Scientist: The target is a YdhG-like domain-containing protein from Actinomycetota, and its site spans strands and loops rich in aromatic and charged residues.

Target sequence: MTTDEWLRSHGAPHQDQARELAETVRAAAELQEAVKWGRLTFTAAADWHHWVCAIAVAKNGVSLVFHKGVLLADPAGLLVGDGRDVRRVPYPSASAQPDAVTALVREAVAHQRDMLPDG

Starting minibinder, 82 residues: SELERRINQYVFDFIMAYVDYVAEENNDEELIREIDAARDKPAEEIIKIFVEVGREHGLPEDEIEEVEKDAKDIIRELRRQQ

Co-folded model of the target and the binder:
């Protein structure tokens, strides 16, 4: 499934929001993208074992997901989530502060190969 | 072995990244707890538990299969790089 096919599989407000968010992510770093695990997923250096982030579309909205979110500096306070390691930025917050999203994506690239702690 | 420990940790982290997101989306704390209980198990067992628990929690079958396939690919790739 291509990015465009994945985008078109969603309804109008979510499709446009995901498209906008993808443009922000693409502008932040040199990344490759693919639809994986139900999400538009991004990596750097073609390293698909250590992806960087993903855009998810759910009933409650569009978000940018960082599976190593606990490792990221977040001075703008954009990251939310109760998971052990995973954090996300909901679309409204991401849309309001694209420069802060750019900084988070660059942080995620810097931590791309870092291992999460055991506990 | 050291390699197997790293493989197990990598596979667990890979699966939990998916699980953590979908559990938050579905407000399903029990899913997180059940998968977390597999944290110290061998990678192959973590995958088996994920598939069983994911089905019990109604996760999309195509996503379960994709996660399972990619987790198995991780194991294969890391052992080959030995």
């Amino acid at each position: 499934m291509t990015t465009d096919e994945w985008l078109r599989s969603h309804g109008a407000p979510h499709q446009d929001q995901a498209r906008e968010l993808a443009e922000t992510v693409r502008a932040a770093a040199e990344l490759q993208e693919a639809v994986k695990w139900g999400r538009l997923t991004f990596t750097a250096a073609a390293d698909w074992h250590h992806w960087v982030c993903a855009i998810a579309v759910a009933k409650n909205g569009v978000s940018l997901v960082f599976h190593k979110g606990v490792l990221l500096a977040d001075p703008a306070g954009l990251l939310v989530g109760d998971g052990r390691d995973v954090r996300r930025v909901p679309y409204p917050s991401a849309s309001a502060q694209p420069d802060a999203v750019t900084a988070l994506v660059r942080e995620a690239v810097a931590h791309q190969r870092d291992m999460l702690p055991d506990g | 072995s050291e390699l197997e420990r790293r493989i197990n940790q990598y596979v667990f982290d890979f699966i939990m990244a998916y699980v953590d997101y979908v559990a938050e989306e579905n407000n399903d704390e029990e899913l997180i707890r059940e998968i977390d209980a597999a944290r110290d198990k061998p990678a192959e067992e973590i995958i088996k538990i994920f598939v069983e628990v994911g089905r019990e929690h109604g996760l999309p079958e195509d996503e379960i299969e994709e996660v399972e396939k990619d987790a198995k690919d991780i194991i294969r790739e890391l052992r080959r790089q030995q």

Colleague: All structures and effects on binding here are computational judgements, not measurements. Each step edits the best design so far, and only improvements carry forward.

Scientist: How does Q9S affect recognition of the target?

Colleague: Predicted recognition is essentially the same, so Gln9 stays in helix 1. Serine gives up contact with target Met115 and a hydrogen bond to the Leu116 backbone, keeping only the bond to Asp118. The lost contacts apparently add little.

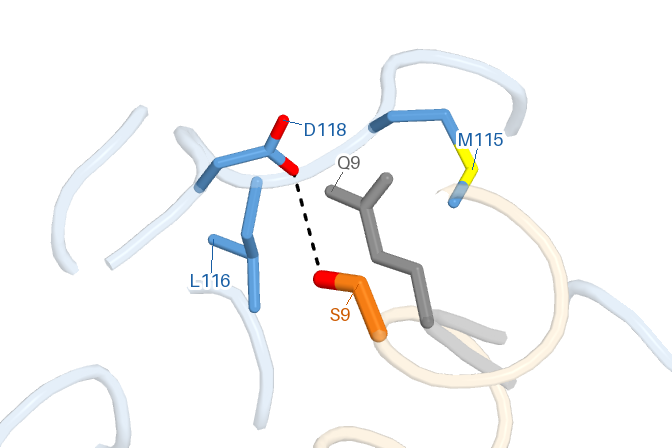
Q9S beside target Met115, Leu116 and Asp118, with the old side chain gray, the new one orange and target residues blue. Dashes in these pictures mark polar contacts in a single prediction; the discussion ignores those that don't recur across predictions.

Scientist: Does Y10E improve binding?

Colleague: Yes, a large predicted improvement, and it carries forward. Tyrosine rests against target His50 and hydrogen-bonds to it. Glutamate keeps just the bond, while binder Phe14 loses contact with target Trp51. A carboxylate may suit this histidine-rich loop better than a bulky ring.

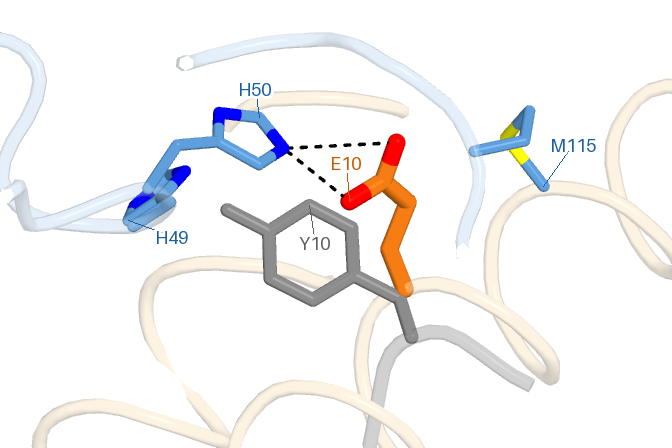
Y10E with target His49, His50 and Met115.

Scientist: Is I74L worse than the best design so far?

Colleague: No, it is predicted to be equivalent, and Ile74 stays. Both side chains reach from helix 4 to target His49, so their different branching seems unimportant.

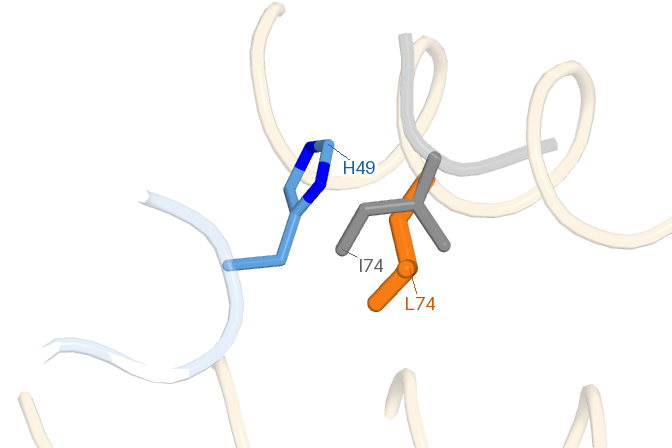
I74L beside target His49.

Scientist: Is this a worse binder after E66K?

Colleague: Yes, it is predicted to bind far worse. Glu66, in helix 4, lies against target Lys36 and Trp37 and hydrogen-bonds to the Trp37 backbone. Lysine only grazes that tryptophan, and binder Glu63 loses target Gly38. Lysine's side chain cannot accept a hydrogen bond, and target Lys36 may repel it.

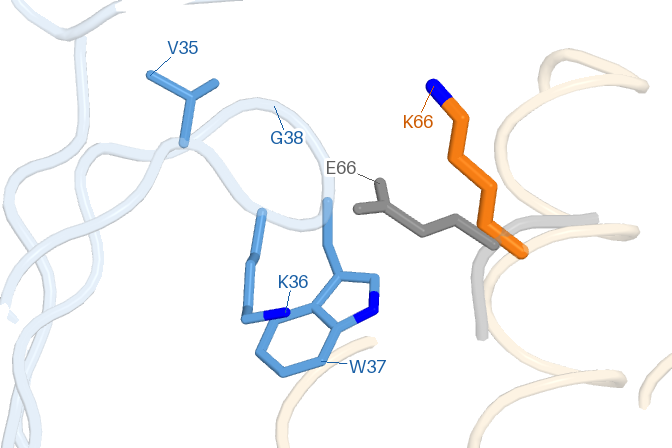
E66K with target Val35, Lys36, Trp37 and Gly38.

Scientist: Can I order D70P without worrying about losing binding?

Colleague: No, binding is expected to drop sharply. Binder Asp70 hydrogen-bonds to target Trp37, whereas proline merely brushes target His49 and probably distorts helix 4. New salt bridges to target Arg39 do not compensate.

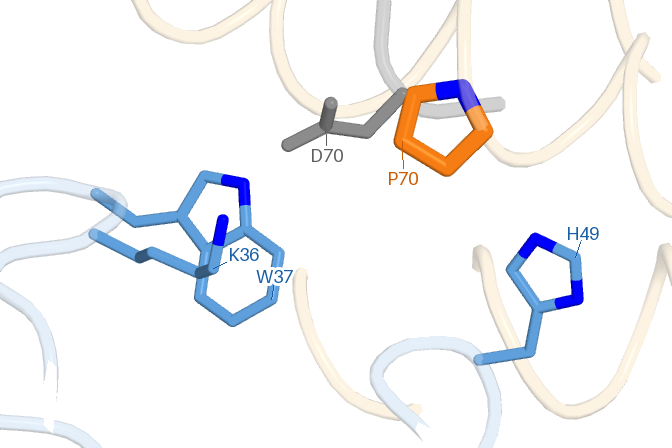
D70P with target Lys36, Trp37 and His49.

Scientist: Could you help me understand what F14M does to recognition?

Colleague: Predicted recognition suffers. Phe14, in helix 1, touches target Trp37 and His49, while methionine touches Trp37 and Trp51. Although binder Asp70 gains a salt bridge to target Lys36, a flexible chain may fit these aromatic neighbours less well than a flat ring.

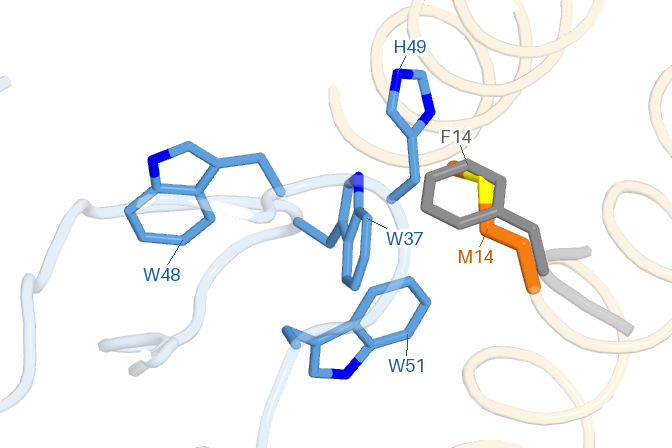
F14M among target Trp37, Trp48, His49 and Trp51.

Scientist: Does E66Y represent an improvement?

Colleague: No, a large predicted regression. Tyrosine hardly meets target Trp37, losing glutamate's backbone hydrogen bond and its contact with target Lys36. Positive charge is therefore not the only way to upset this position.

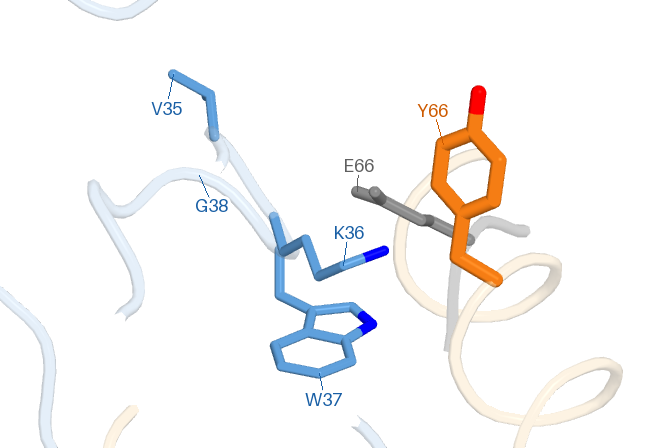
E66Y beside target Lys36, Trp37 and Gly38.

Scientist: Is E10D worse at binding than the best design so far?

Colleague: Yes, it is computed to be worse. The hydrogen bond to target His50 disappears, and binder Asp13 loses target Leu116. Aspartate keeps the charge but is one carbon shorter, which suggests that reach matters.

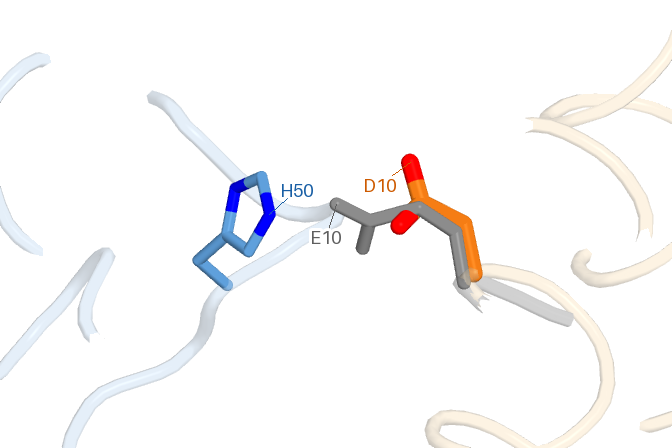
E10D beside target His50.

Scientist: Does the design bind worse after E10L?

Colleague: Yes, predicted binding is weaker. Leucine cannot replace glutamate's hydrogen bond to target His50 and finds no lasting contact. The position seems to need a polar tip as well as length.

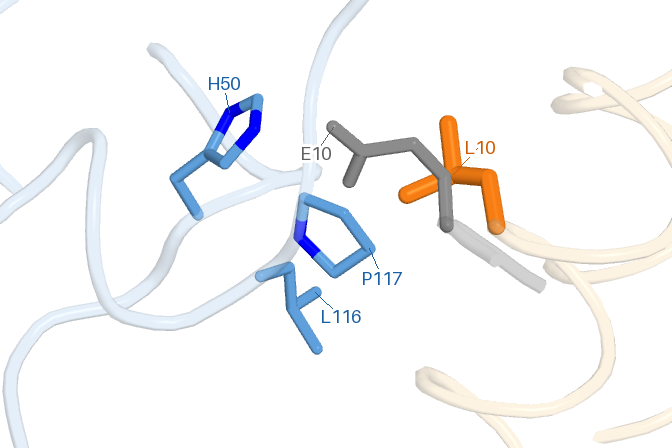
E10L with target His50, Leu116 and Pro117.

Scientist: Can I order D70I and count on keeping binding?

Colleague: No, a steep drop is predicted. Isoleucine touches target Trp37 but cannot hydrogen-bond to it as aspartate does, and binder Glu66 loses its bond to that residue's backbone too. Since helices tolerate isoleucine, the missing Asp70 bond may contribute to both this result and proline's.

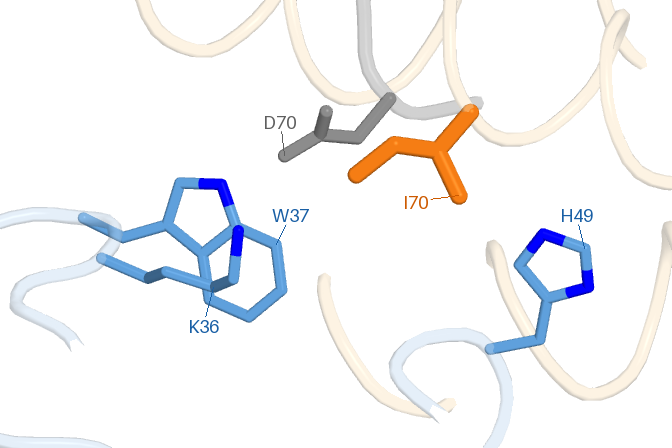
D70I with target Lys36, Trp37 and His49.

Scientist: What is the effect of F14L on recognition?

Colleague: Modelled recognition suffers. Leucine keeps phenylalanine's contact with target Trp37 but loses His49, and salt bridges gained to target Arg39 and Lys36 do not make up the difference. Being hydrophobic appears insufficient here.

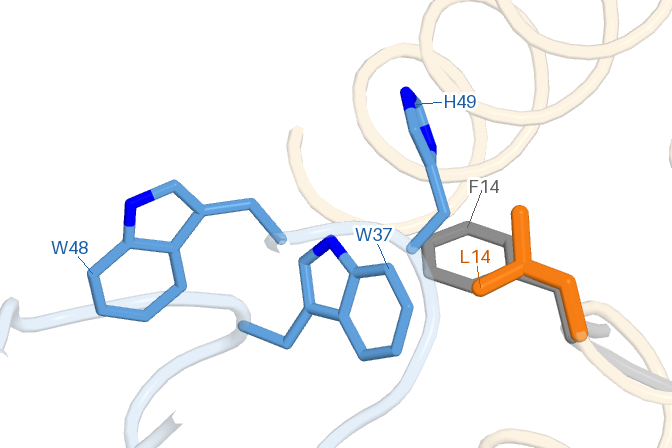
F14L among target Trp37, Trp48 and His49.

Scientist: Is A17W an improvement in binding?

Colleague: No, it is predicted to be a major regression. Ala17, in helix 1, sits against target Trp51 and His67. Tryptophan touches both and adds Val86, so the contacts alone don't explain the loss. The space may be too tight for so large a ring.

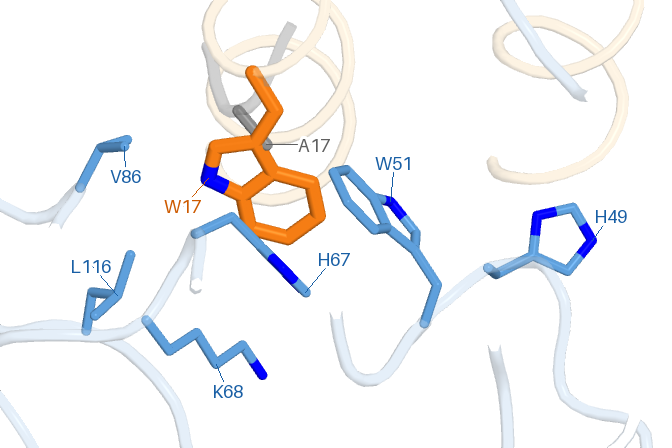
A17W among target residues including Trp51, His67 and Val86.

Scientist: Is E66S worse than the best design so far?

Colleague: Yes, it is predicted to be worse, though less severely than lysine or tyrosine. Serine only skims target Trp37 and seems too short to replace glutamate's backbone bond or its contact with target Lys36.

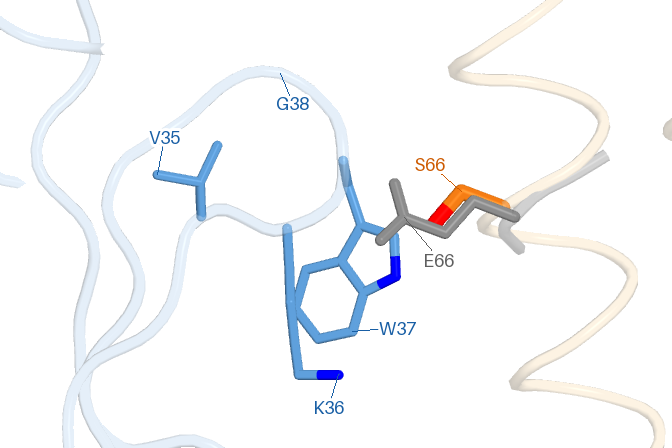
E66S beside target Lys36, Trp37 and Gly38.

Scientist: Does F14D make this a worse binder?

Colleague: Yes, it is expected to bind far worse. Aspartate loses the ring's contact with target Trp37 and scarcely reaches His49. Placing a charge in this aromatic patch probably costs more than using methionine or leucine.

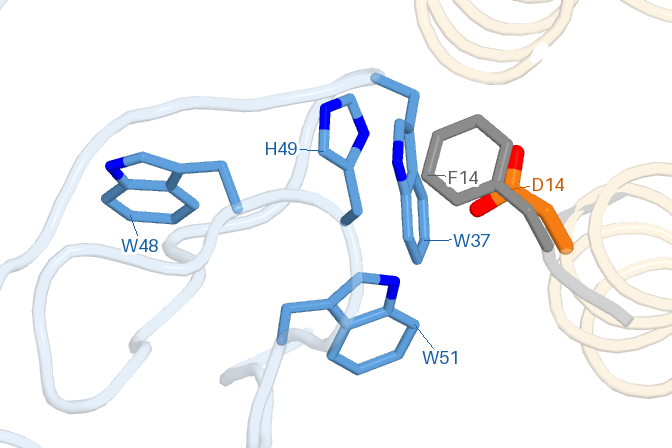
F14D among target Trp37, Trp48, His49 and Trp51.

Scientist: Can I order Y21I without risking binding?

Colleague: Yes, predicted binding improves greatly, and the edit carries forward. Tyr21, in helix 1, lies against target Arg39, Ala56 and Val65, while isoleucine meets Trp51 and Val65. Binder Glu25 gains a salt bridge to target Arg39 and binder Glu10 a hydrogen bond to target His49, though binder Ala17 loses target His67. The compact side chain may seat the helix better and free the arginine to pair.

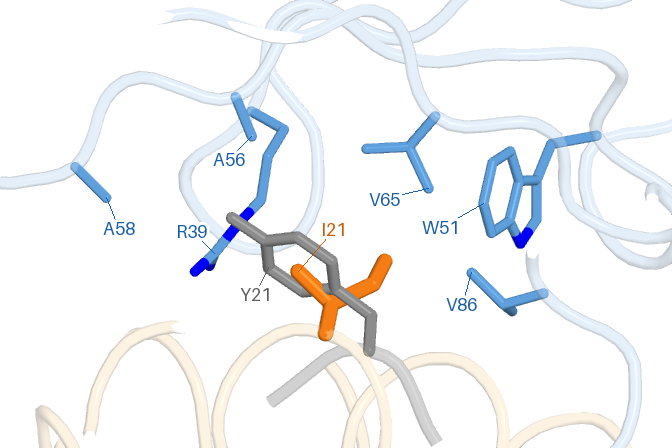
Y21I among target residues including Arg39, Trp51, Ala56 and Val65.

Scientist: I wonder how D62E affects recognition.

Colleague: Predicted recognition looks much the same, so binder Asp62 stays. Neither acid makes lasting contact from this spot in helix 4. Binder Ala17 regains target His67, with no evident benefit.

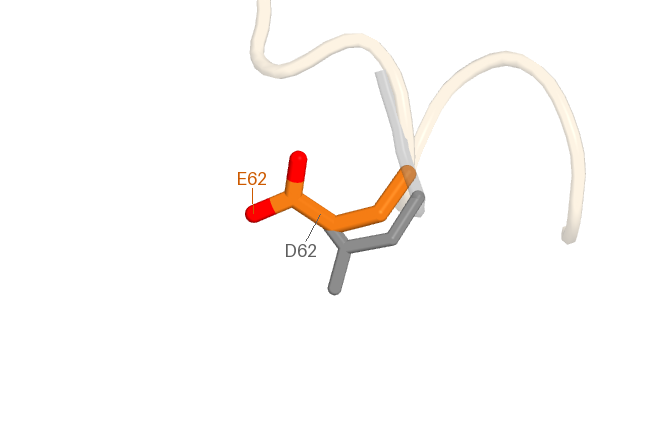
D62E, with no target residue near enough to draw.

Scientist: Does I32R improve binding to the target?

Colleague: Yes, an improvement is predicted, and it is kept. Ile32, in helix 2, has no stable target contact, whereas the long arginine hydrogen-bonds to the backbone of target Asp82. Binder Asp36 also gains a salt bridge to target Arg84, so the pair may secure helix 2 against this loop.

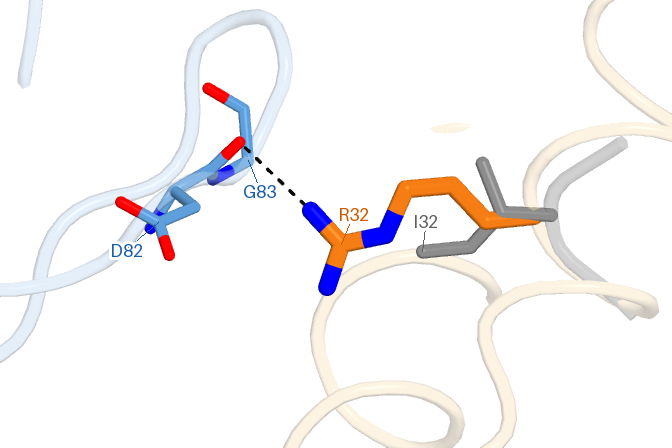
I32R beside target Asp82 and Gly83.

Scientist: Which design is best overall?

Colleague: The one combining Y10E, Y21I and I32R, which has a confidently modelled interface and is predicted to bind far better than the start.

Final sequence: SELERRINQEVFDFIMAYVDIVAEENNDEELRREIDAARDKPAEEIIKIFVEVGREHGLPEDEIEEVEKDAKDIIRELRRQQ

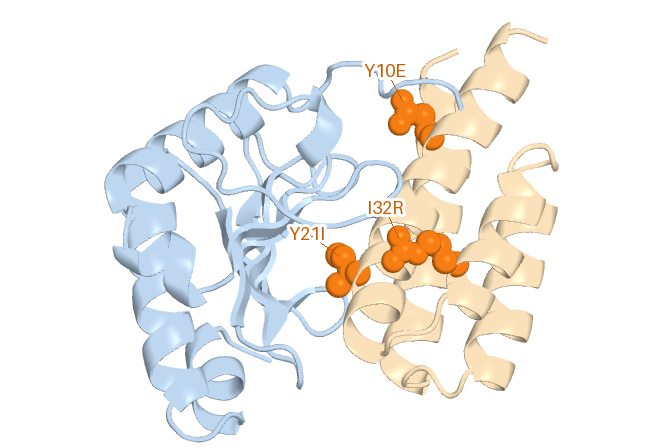
The final complex, with the target pale blue, the binder pale orange and the side chains changed by Y10E, Y21I and I32R as orange spheres.

Scientist: What does this target want from a binder?

Colleague: The predictions favor surrounding target Trp37 with an aromatic ring at binder position 14 and hydrogen-bonding acids, Glu66 and Asp70. Along helix 1, they favor a glutamate at 10 that reaches target His49 and His50, a small residue at 17, and a compact hydrophobic one at 21 against target Trp51 and Val65. In helix 2, they favor arginine at 32 to reach the backbone of target Asp82.

Binder positions 9, 62 and 74 tolerate the edits tried. The predictions argue against bulk at 17, a shorter acid or nonpolar side chain at 10, replacing the ring at 14, especially with an acid, and giving up the hydrogen bonds at 66 and 70.